Minibinder mutations against the regulatory protein BlaI

The target was the regulatory protein BlaI from Planctomycetota.

Target sequence: MKLGGRQLSVMRVLWEHGEATVAEVQQFLDTDPPLAYSTVATVLSRMERKGLIAHRTKDRQYCYRPVVSKDGAGQSLVGELVDRVFGGSPAELVNHLLASDQIDKDELERIKELVIEHAKRTRRNP

Starting binder sequence: SQEERNEYSQGFELLQEAAAEGDDLEEIAALHGVSAESYRANREEIARILRTGSREEFIALMRRLLQ

The predicted pose of the binder on its target:
Amino acid sequence: MKLGGRQLSVMRVLWEHGEATVAEVQQFLDTDPPLAYSTVATVLSRMERKGLIAHRTKDRQYCYRPVVSKDGAGQSLVGELVDRVFGGSPAELVNHLLASDQIDKDELERIKELVIEHAKRTRRNP
Amino acid sequence: SQEERNEYSQGFELLQEAAAEGDDLEEIAALHGVSAESYRANREEIARILRTGSREEFIALMRRLLQ
């Protein structure tokens, strides 16, 4: 799934708000300079053509809602990174994250607990 | 105005992306105020600018088409 940075920003707005009109998306996006209404309308139209969002008409204007869930998009984007950047190795992605300065001791401990819990689930069926 | 220039600059980028993906450029131009008749009359110039032109050339074109 190809999801550009602007399209991802729009999806995040829609996941957070449930649905939004063109004007509401324009308002909620944090850009500099601000996106023109026509720009936002075009982005939404193209995203709908890709099957990411769908509209309904409310009070003579389009109101868009997400079709792709946040979890589904997250899984697809992570899979793309693993395949294209990390040689098909999720472990290499994890190693990259752990080597970054963005993970403090509390977050590292939380990650450790998640790994242990998931490892228990995968060993359960000999 | 600066707002006008920003809008046309954004339109340039969107139309370049849409052309690369094979989208309907006439429909997108309509969302930006360019009538189907005006788009078709200028189709070749628009295509040239999107392929090999500059942002400033596109802004000048939009000012002409929407004035």

Every complex described here was modeled, and every binding outcome was predicted from those models rather than measured.

1. D23R reversed the charge of a binder loop residue that formed salt bridges with target R46 and R49. The design was predicted to bind far more weakly than the starting binder, which remained the reference. No reliable binding pose emerged, probably because an attraction to the two arginines had become a repulsion.

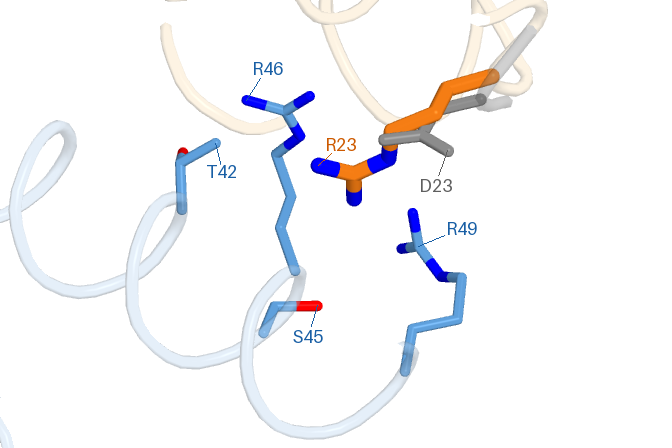
D23R laid onto the earlier pose, with the old side chain in gray, the new one in orange, and target T42, S45, R46 and R49 in blue. Dashes in these pictures mark polar contacts in a single prediction; a bond that most other predictions lack is treated as absent in the text.

2. L14Q+E21V altered the binder's first helix, where L14 rested against target T39 and T42, and E21 paired with target R46 and K50. Predicted affinity fell sharply, and the binder could not be placed with confidence. Valine cannot form those salt bridges and glutamine is more polar than leucine, so either mutation could have contributed.

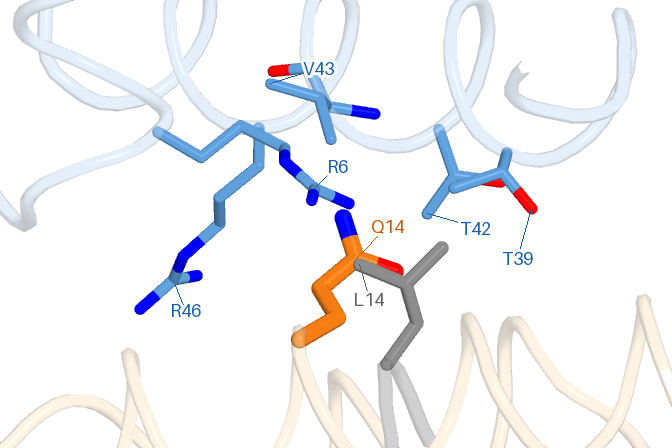
L14Q beside target R6, T39, T42, V43 and R46.

3. D23E lengthened the binder's loop aspartate, the partner of target R46 and R49, by one methylene. The calculation favored it, and this design became the reference. E23 kept both salt bridges and also lay against target R46. The extra reach probably allowed a closer fit while preserving the negative charge.

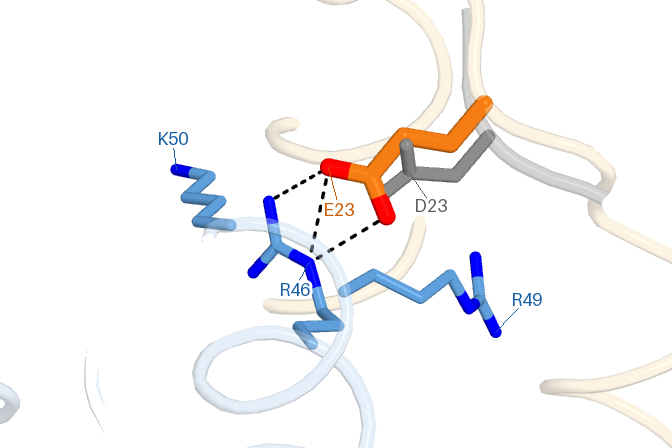
D23E with target R46, R49 and K50.

4. I28W placed tryptophan in the binder's second helix, at a position that contacted target T42 and R46. Predicted binding was much weaker than for the reference. The model gave no dependable pose, but a plausible explanation was that the indole ring was too large for the space isoleucine had filled.

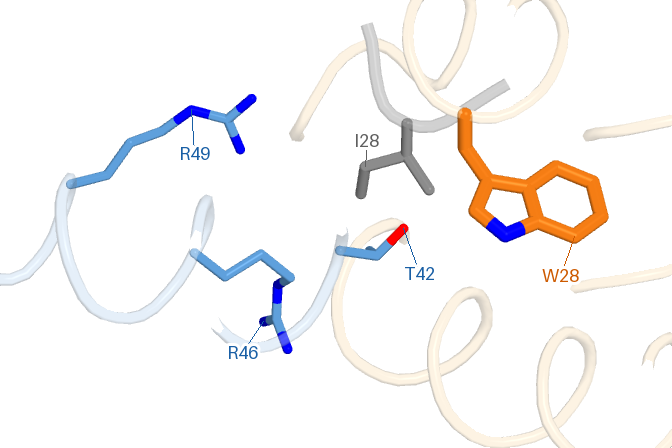
I28W near target T42, R46 and R49.

5. L31F+H32Y enlarged two neighbors in the binder's second helix. L31 had touched target T42, while H32 had leaned on target S38 and hydrogen-bonded to both S38 and T42. The design was predicted to bind more tightly, and both mutations joined D23E in the reference. F31 spread across target A41, T42 and S45, and Y32 lay against target S38 and T39 with a hydrogen bond to T39. Binder E23 no longer nestled against target R46. The larger rings may have covered this patch of small side chains better, although their separate contributions were unresolved.

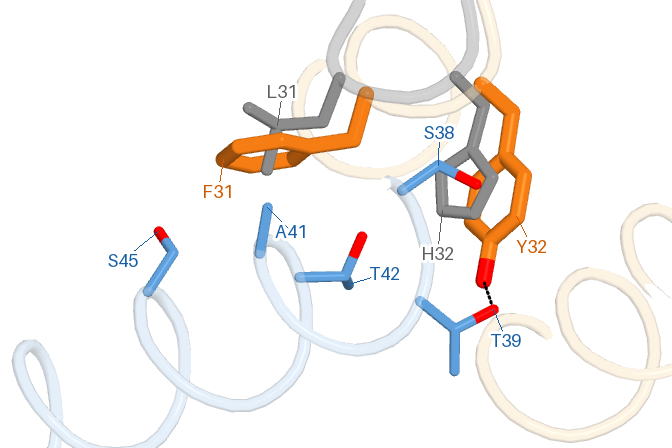
L31F+H32Y with target S38, T39, A41, T42 and S45.

6. Q10L+E27I+Y32N changed three polar binder residues. Q10, in the first helix, had hydrogen-bonded to target T39 and the backbone of target P34 and A36, while resting against target L35 and T39. E27, in the second helix, had paired with target R49, and Y32 had covered target S38 and T39. The combination was strongly disfavored by the calculation and left the pose uncertain. Leucine and isoleucine side chains cannot supply hydrogen bonds or salt bridges, but losing the aromatic ring might also have mattered.

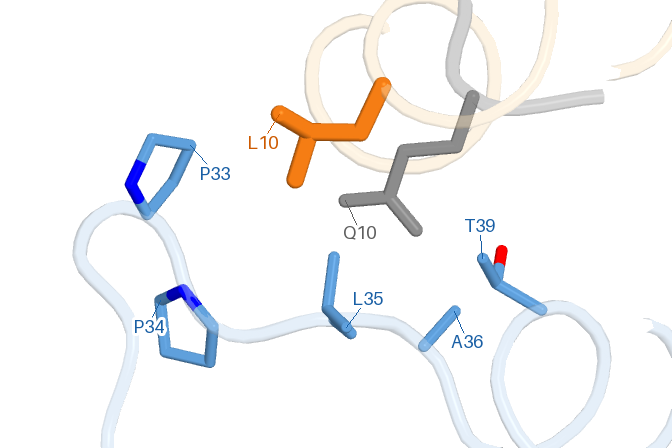
Q10L overlaid on the earlier pose, with target P33, P34, L35, A36 and T39.

7. L14E+Y32N replaced the binder leucine that contacted target T39, T42 and V43, along with the tyrosine hydrogen-bonded to target T39. Predicted affinity fell far below that of the reference. With no trustworthy complex to inspect, the effect of the added charge could not be separated from that of the smaller side chain at position 32.

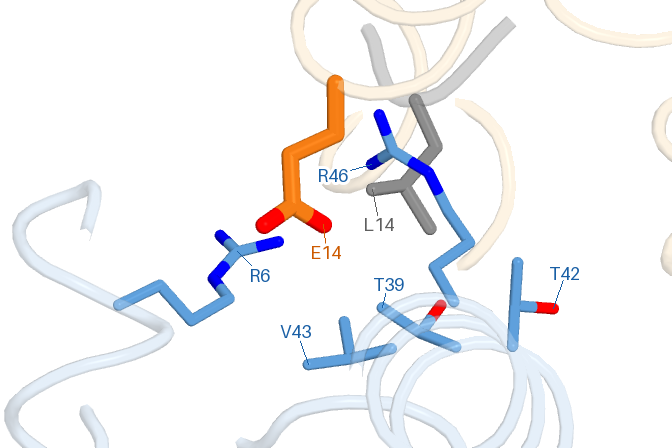
L14E superimposed on the earlier pose, near target R6, T39, T42, V43 and R46.

8. E7H+I46F combined mutations in the binder's first and third helices. E7 had sat against target A36 and hydrogen-bonded to target S38, whereas I46 had no persistent contact with the target. The pair was predicted to be highly deleterious, and no clear binding mode was found. Histidine may have failed to reproduce the hydrogen bond, or phenylalanine may have disturbed the binder's own packing.

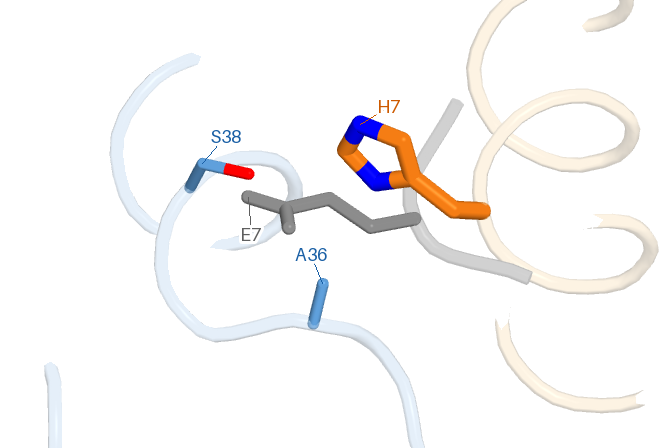
E7H next to target A36 and S38.

9. Q10R+E21K put positive charges on the binder where Q10 had bonded to the target's loop backbone and E21 had bridged target R46 and K50. This design was predicted to bind much more weakly, and its placement was unreliable. Lysine probably repelled the basic partners, and arginine may have fitted poorly against the loop, though neither was tested alone.

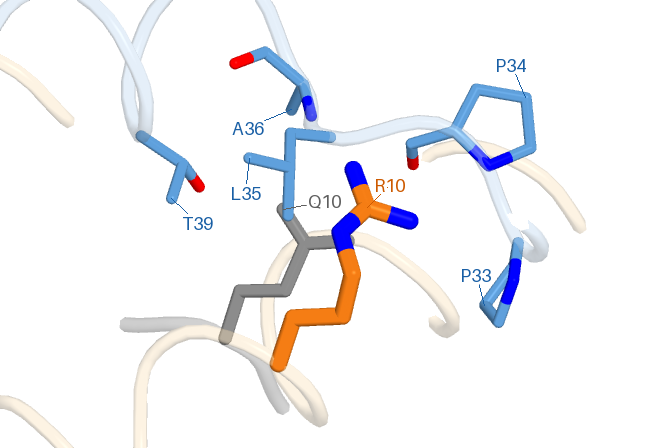
Q10R laid onto the earlier pose beside target P33, P34, L35, A36 and T39.

10. E13R+E17Q+E27T replaced three binder glutamates. E13 had only grazed target R6, while E17 and E27 had formed salt bridges with target R46 and R49, respectively. Predicted binding was far weaker, with no well-defined complex. The combined shift toward positive charge probably suited this arginine-rich surface poorly.

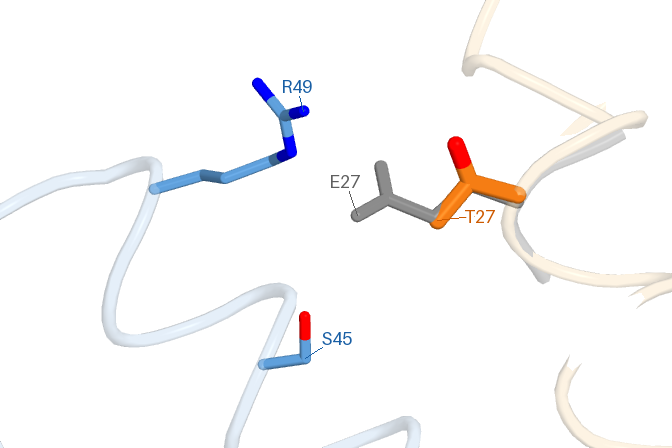
E27T overlaid on the earlier pose, with target S45 and R49.

11. L14H+F31N exchanged two hydrophobic binder residues for polar ones. L14 had contacted target T39, T42 and V43, and F31 had covered target A41, T42 and S45. The calculation strongly disfavored the design and did not settle on a pose. Packing around target T42 may have been lost at both positions, with no compensating interaction.

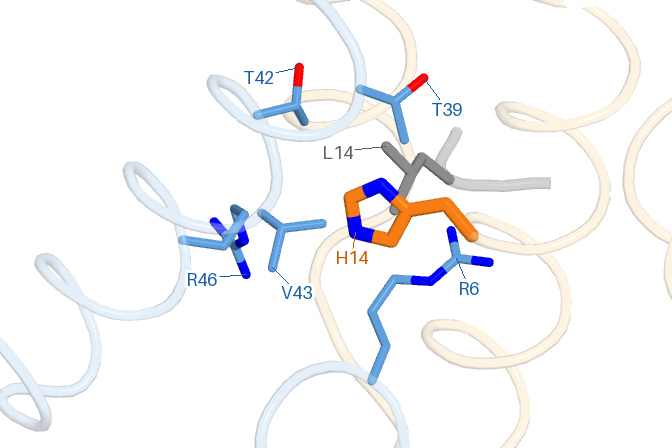
L14H among target R6, T39, T42, V43 and R46.

12. N6Q+E23M+F31L changed binder N6, which brushed target P33; E23, which paired with target R46; and F31, which lay over target A41, T42 and S45. A large fall in predicted affinity followed, and the interface could not be modeled reliably. Loss of the loop's negative charge was a plausible cause, consistent with D23R, but the other mutations could not be excluded.

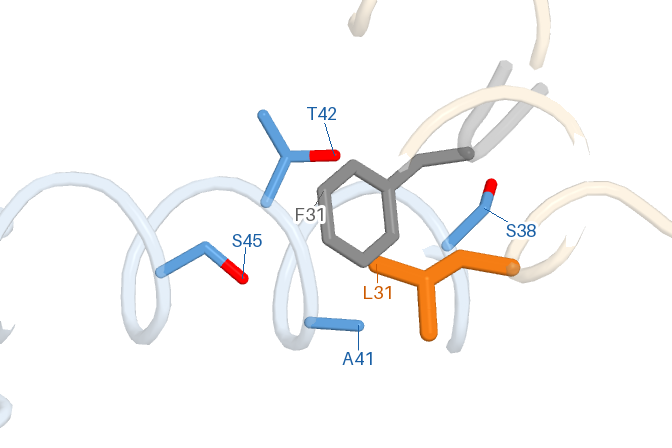
F31L with target S38, A41, T42 and S45.

13. E21I+I28K removed the binder carboxylate facing target R46 and K50, and substituted lysine for the isoleucine touching target T42. Together they were predicted to be severely deleterious. No credible pose was obtained. Forfeiting salt bridges and adding a positive charge near the target's arginines were both possible reasons.

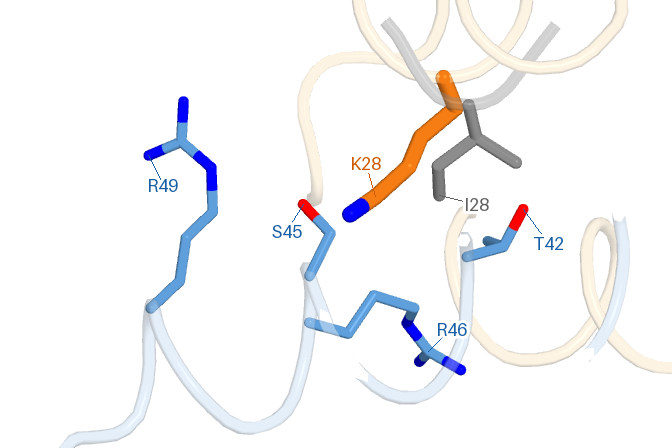
I28K superimposed on the earlier pose, near target T42, S45, R46 and R49.

14. Q10N+Y32N shortened the binder amide that reached the backbone of target P34 and A36, and removed the ring lying on target S38 and T39. Predicted binding was much weaker than for the reference, and the binder's position was uncertain. N10 may have been too short to preserve the hydrogen bonds, but the accompanying mutation confounded that reading.

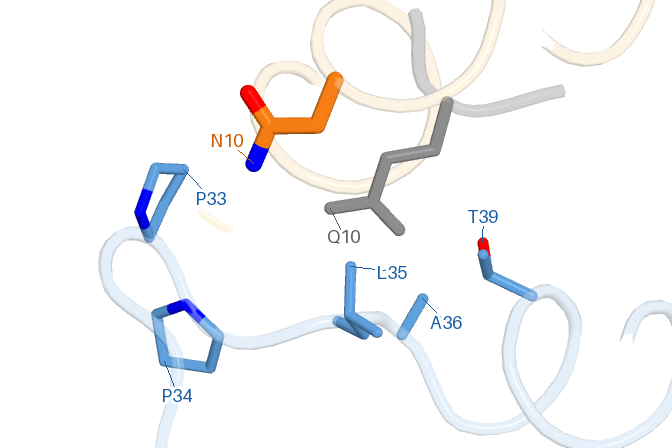
Q10N laid onto the earlier pose, with target P33, P34, L35, A36 and T39.

15. Y32N alone replaced the binder tyrosine that rested on target S38 and T39 and hydrogen-bonded to the latter. Predicted affinity fell steeply, and no convincing complex formed in the model. Asparagine probably lacked the reach and flat surface offered by tyrosine or histidine. Because this mutation was sufficient for a large predicted loss, designs 6, 7 and 14 said little about their other mutations.

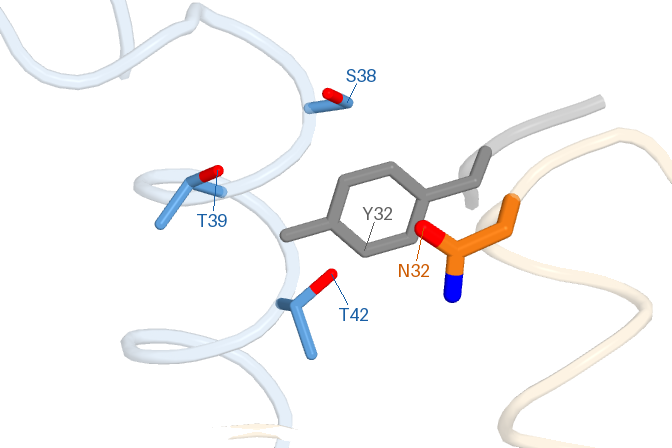
Y32N overlaid on the earlier pose beside target S38, T39 and T42.

16. G11M+L14E+F31L changed binder G11, a first-helix residue with no lasting target contact; L14, which touched target T39, T42 and V43; and F31, which covered target A41, T42 and S45. Predicted affinity rose, and the design became the reference. E14 formed salt bridges with target R6 and R46, the restored L31 touched target T42, and M11 made no stable contact with the target.

Elsewhere in the binder, Q10 came to rest against target R6, E13 gained a salt bridge to that arginine, E17 settled against target R46, and I28 lost its contact with target T42. Better charge pairing was a likely contributor, and the result suggested that Y32N had driven the outcome of design 7. Replacing glycine might also have steadied the binder's helix, so no single mutation could be credited.

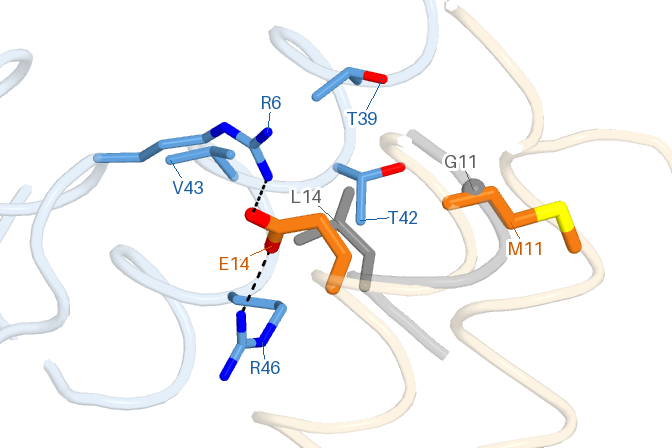
G11M+L14E with target R6, T39, T42, V43 and R46.

17. E17R+Y32K introduced two basic residues into the binder. E17 had lain against target R46 and formed a salt bridge with it, while Y32 had covered target S38, T39 and T42 and hydrogen-bonded to T39. The design was predicted to bind far more weakly than the reference and yielded no reliable pose. Repulsion from target R46 and loss of the aromatic ring were both plausible causes.

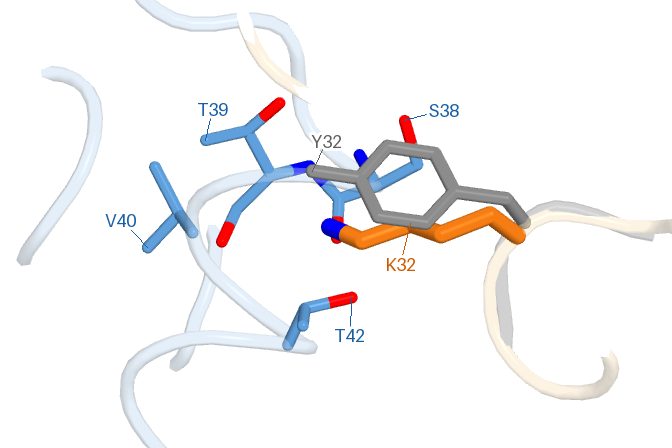
Y32K superimposed on the earlier pose, near target S38, T39, V40 and T42.

The best overall was design 16, which differed from the starting binder by G11M+L14E+D23E+H32Y. It was predicted to bind far more tightly than the start, and its interface was modeled with confidence.

Final binder sequence: SQEERNEYSQMFEELQEAAAEGEDLEEIAALYGVSAESYRANREEIARILRTGSREEFIALMRRLLQ

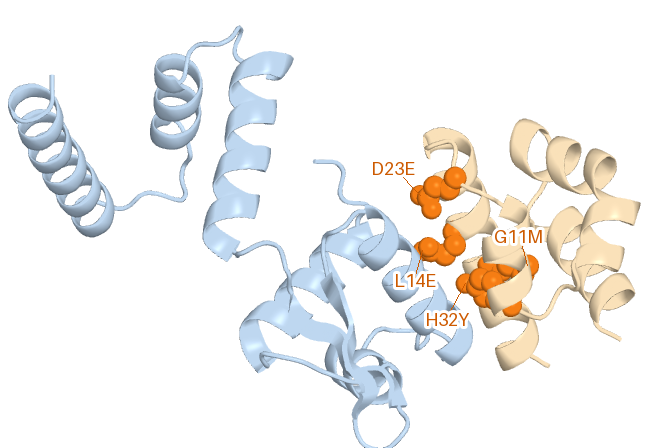
The whole final complex, with the target in pale blue, the binder in pale orange, and side chains that differ from the start as orange spheres.

The predictions favored an acidic binder face matched to the target's basic residues. In the final model, binder E13 and E14 paired with target R6; binder E14, E17, E21 and E23 with target R46; binder E21 with target K50; and binder E27 with target R49. Position 23 gave the cleanest evidence, with glutamate preferred to aspartate and arginine strongly disfavored. Glutamate at position 14 was favored in combination with G11M+F31L.

Beside these charges, the favored designs carried a ring at binder position 32, with tyrosine covering target S38, T39 and T42 in the final model. They kept isoleucine at position 28 and accommodated leucine or phenylalanine at 31. They also retained binder Q10, hydrogen-bonded to the target's loop backbone and T39, and binder E7, hydrogen-bonded to target S38, although neither was mutated alone.

The predictions argued most directly against arginine at binder position 23, a bulky tryptophan at 28 and a short asparagine at 32. Less directly, the combined mutations argued against neutralizing or reversing the acids that faced target R46, R49 and K50.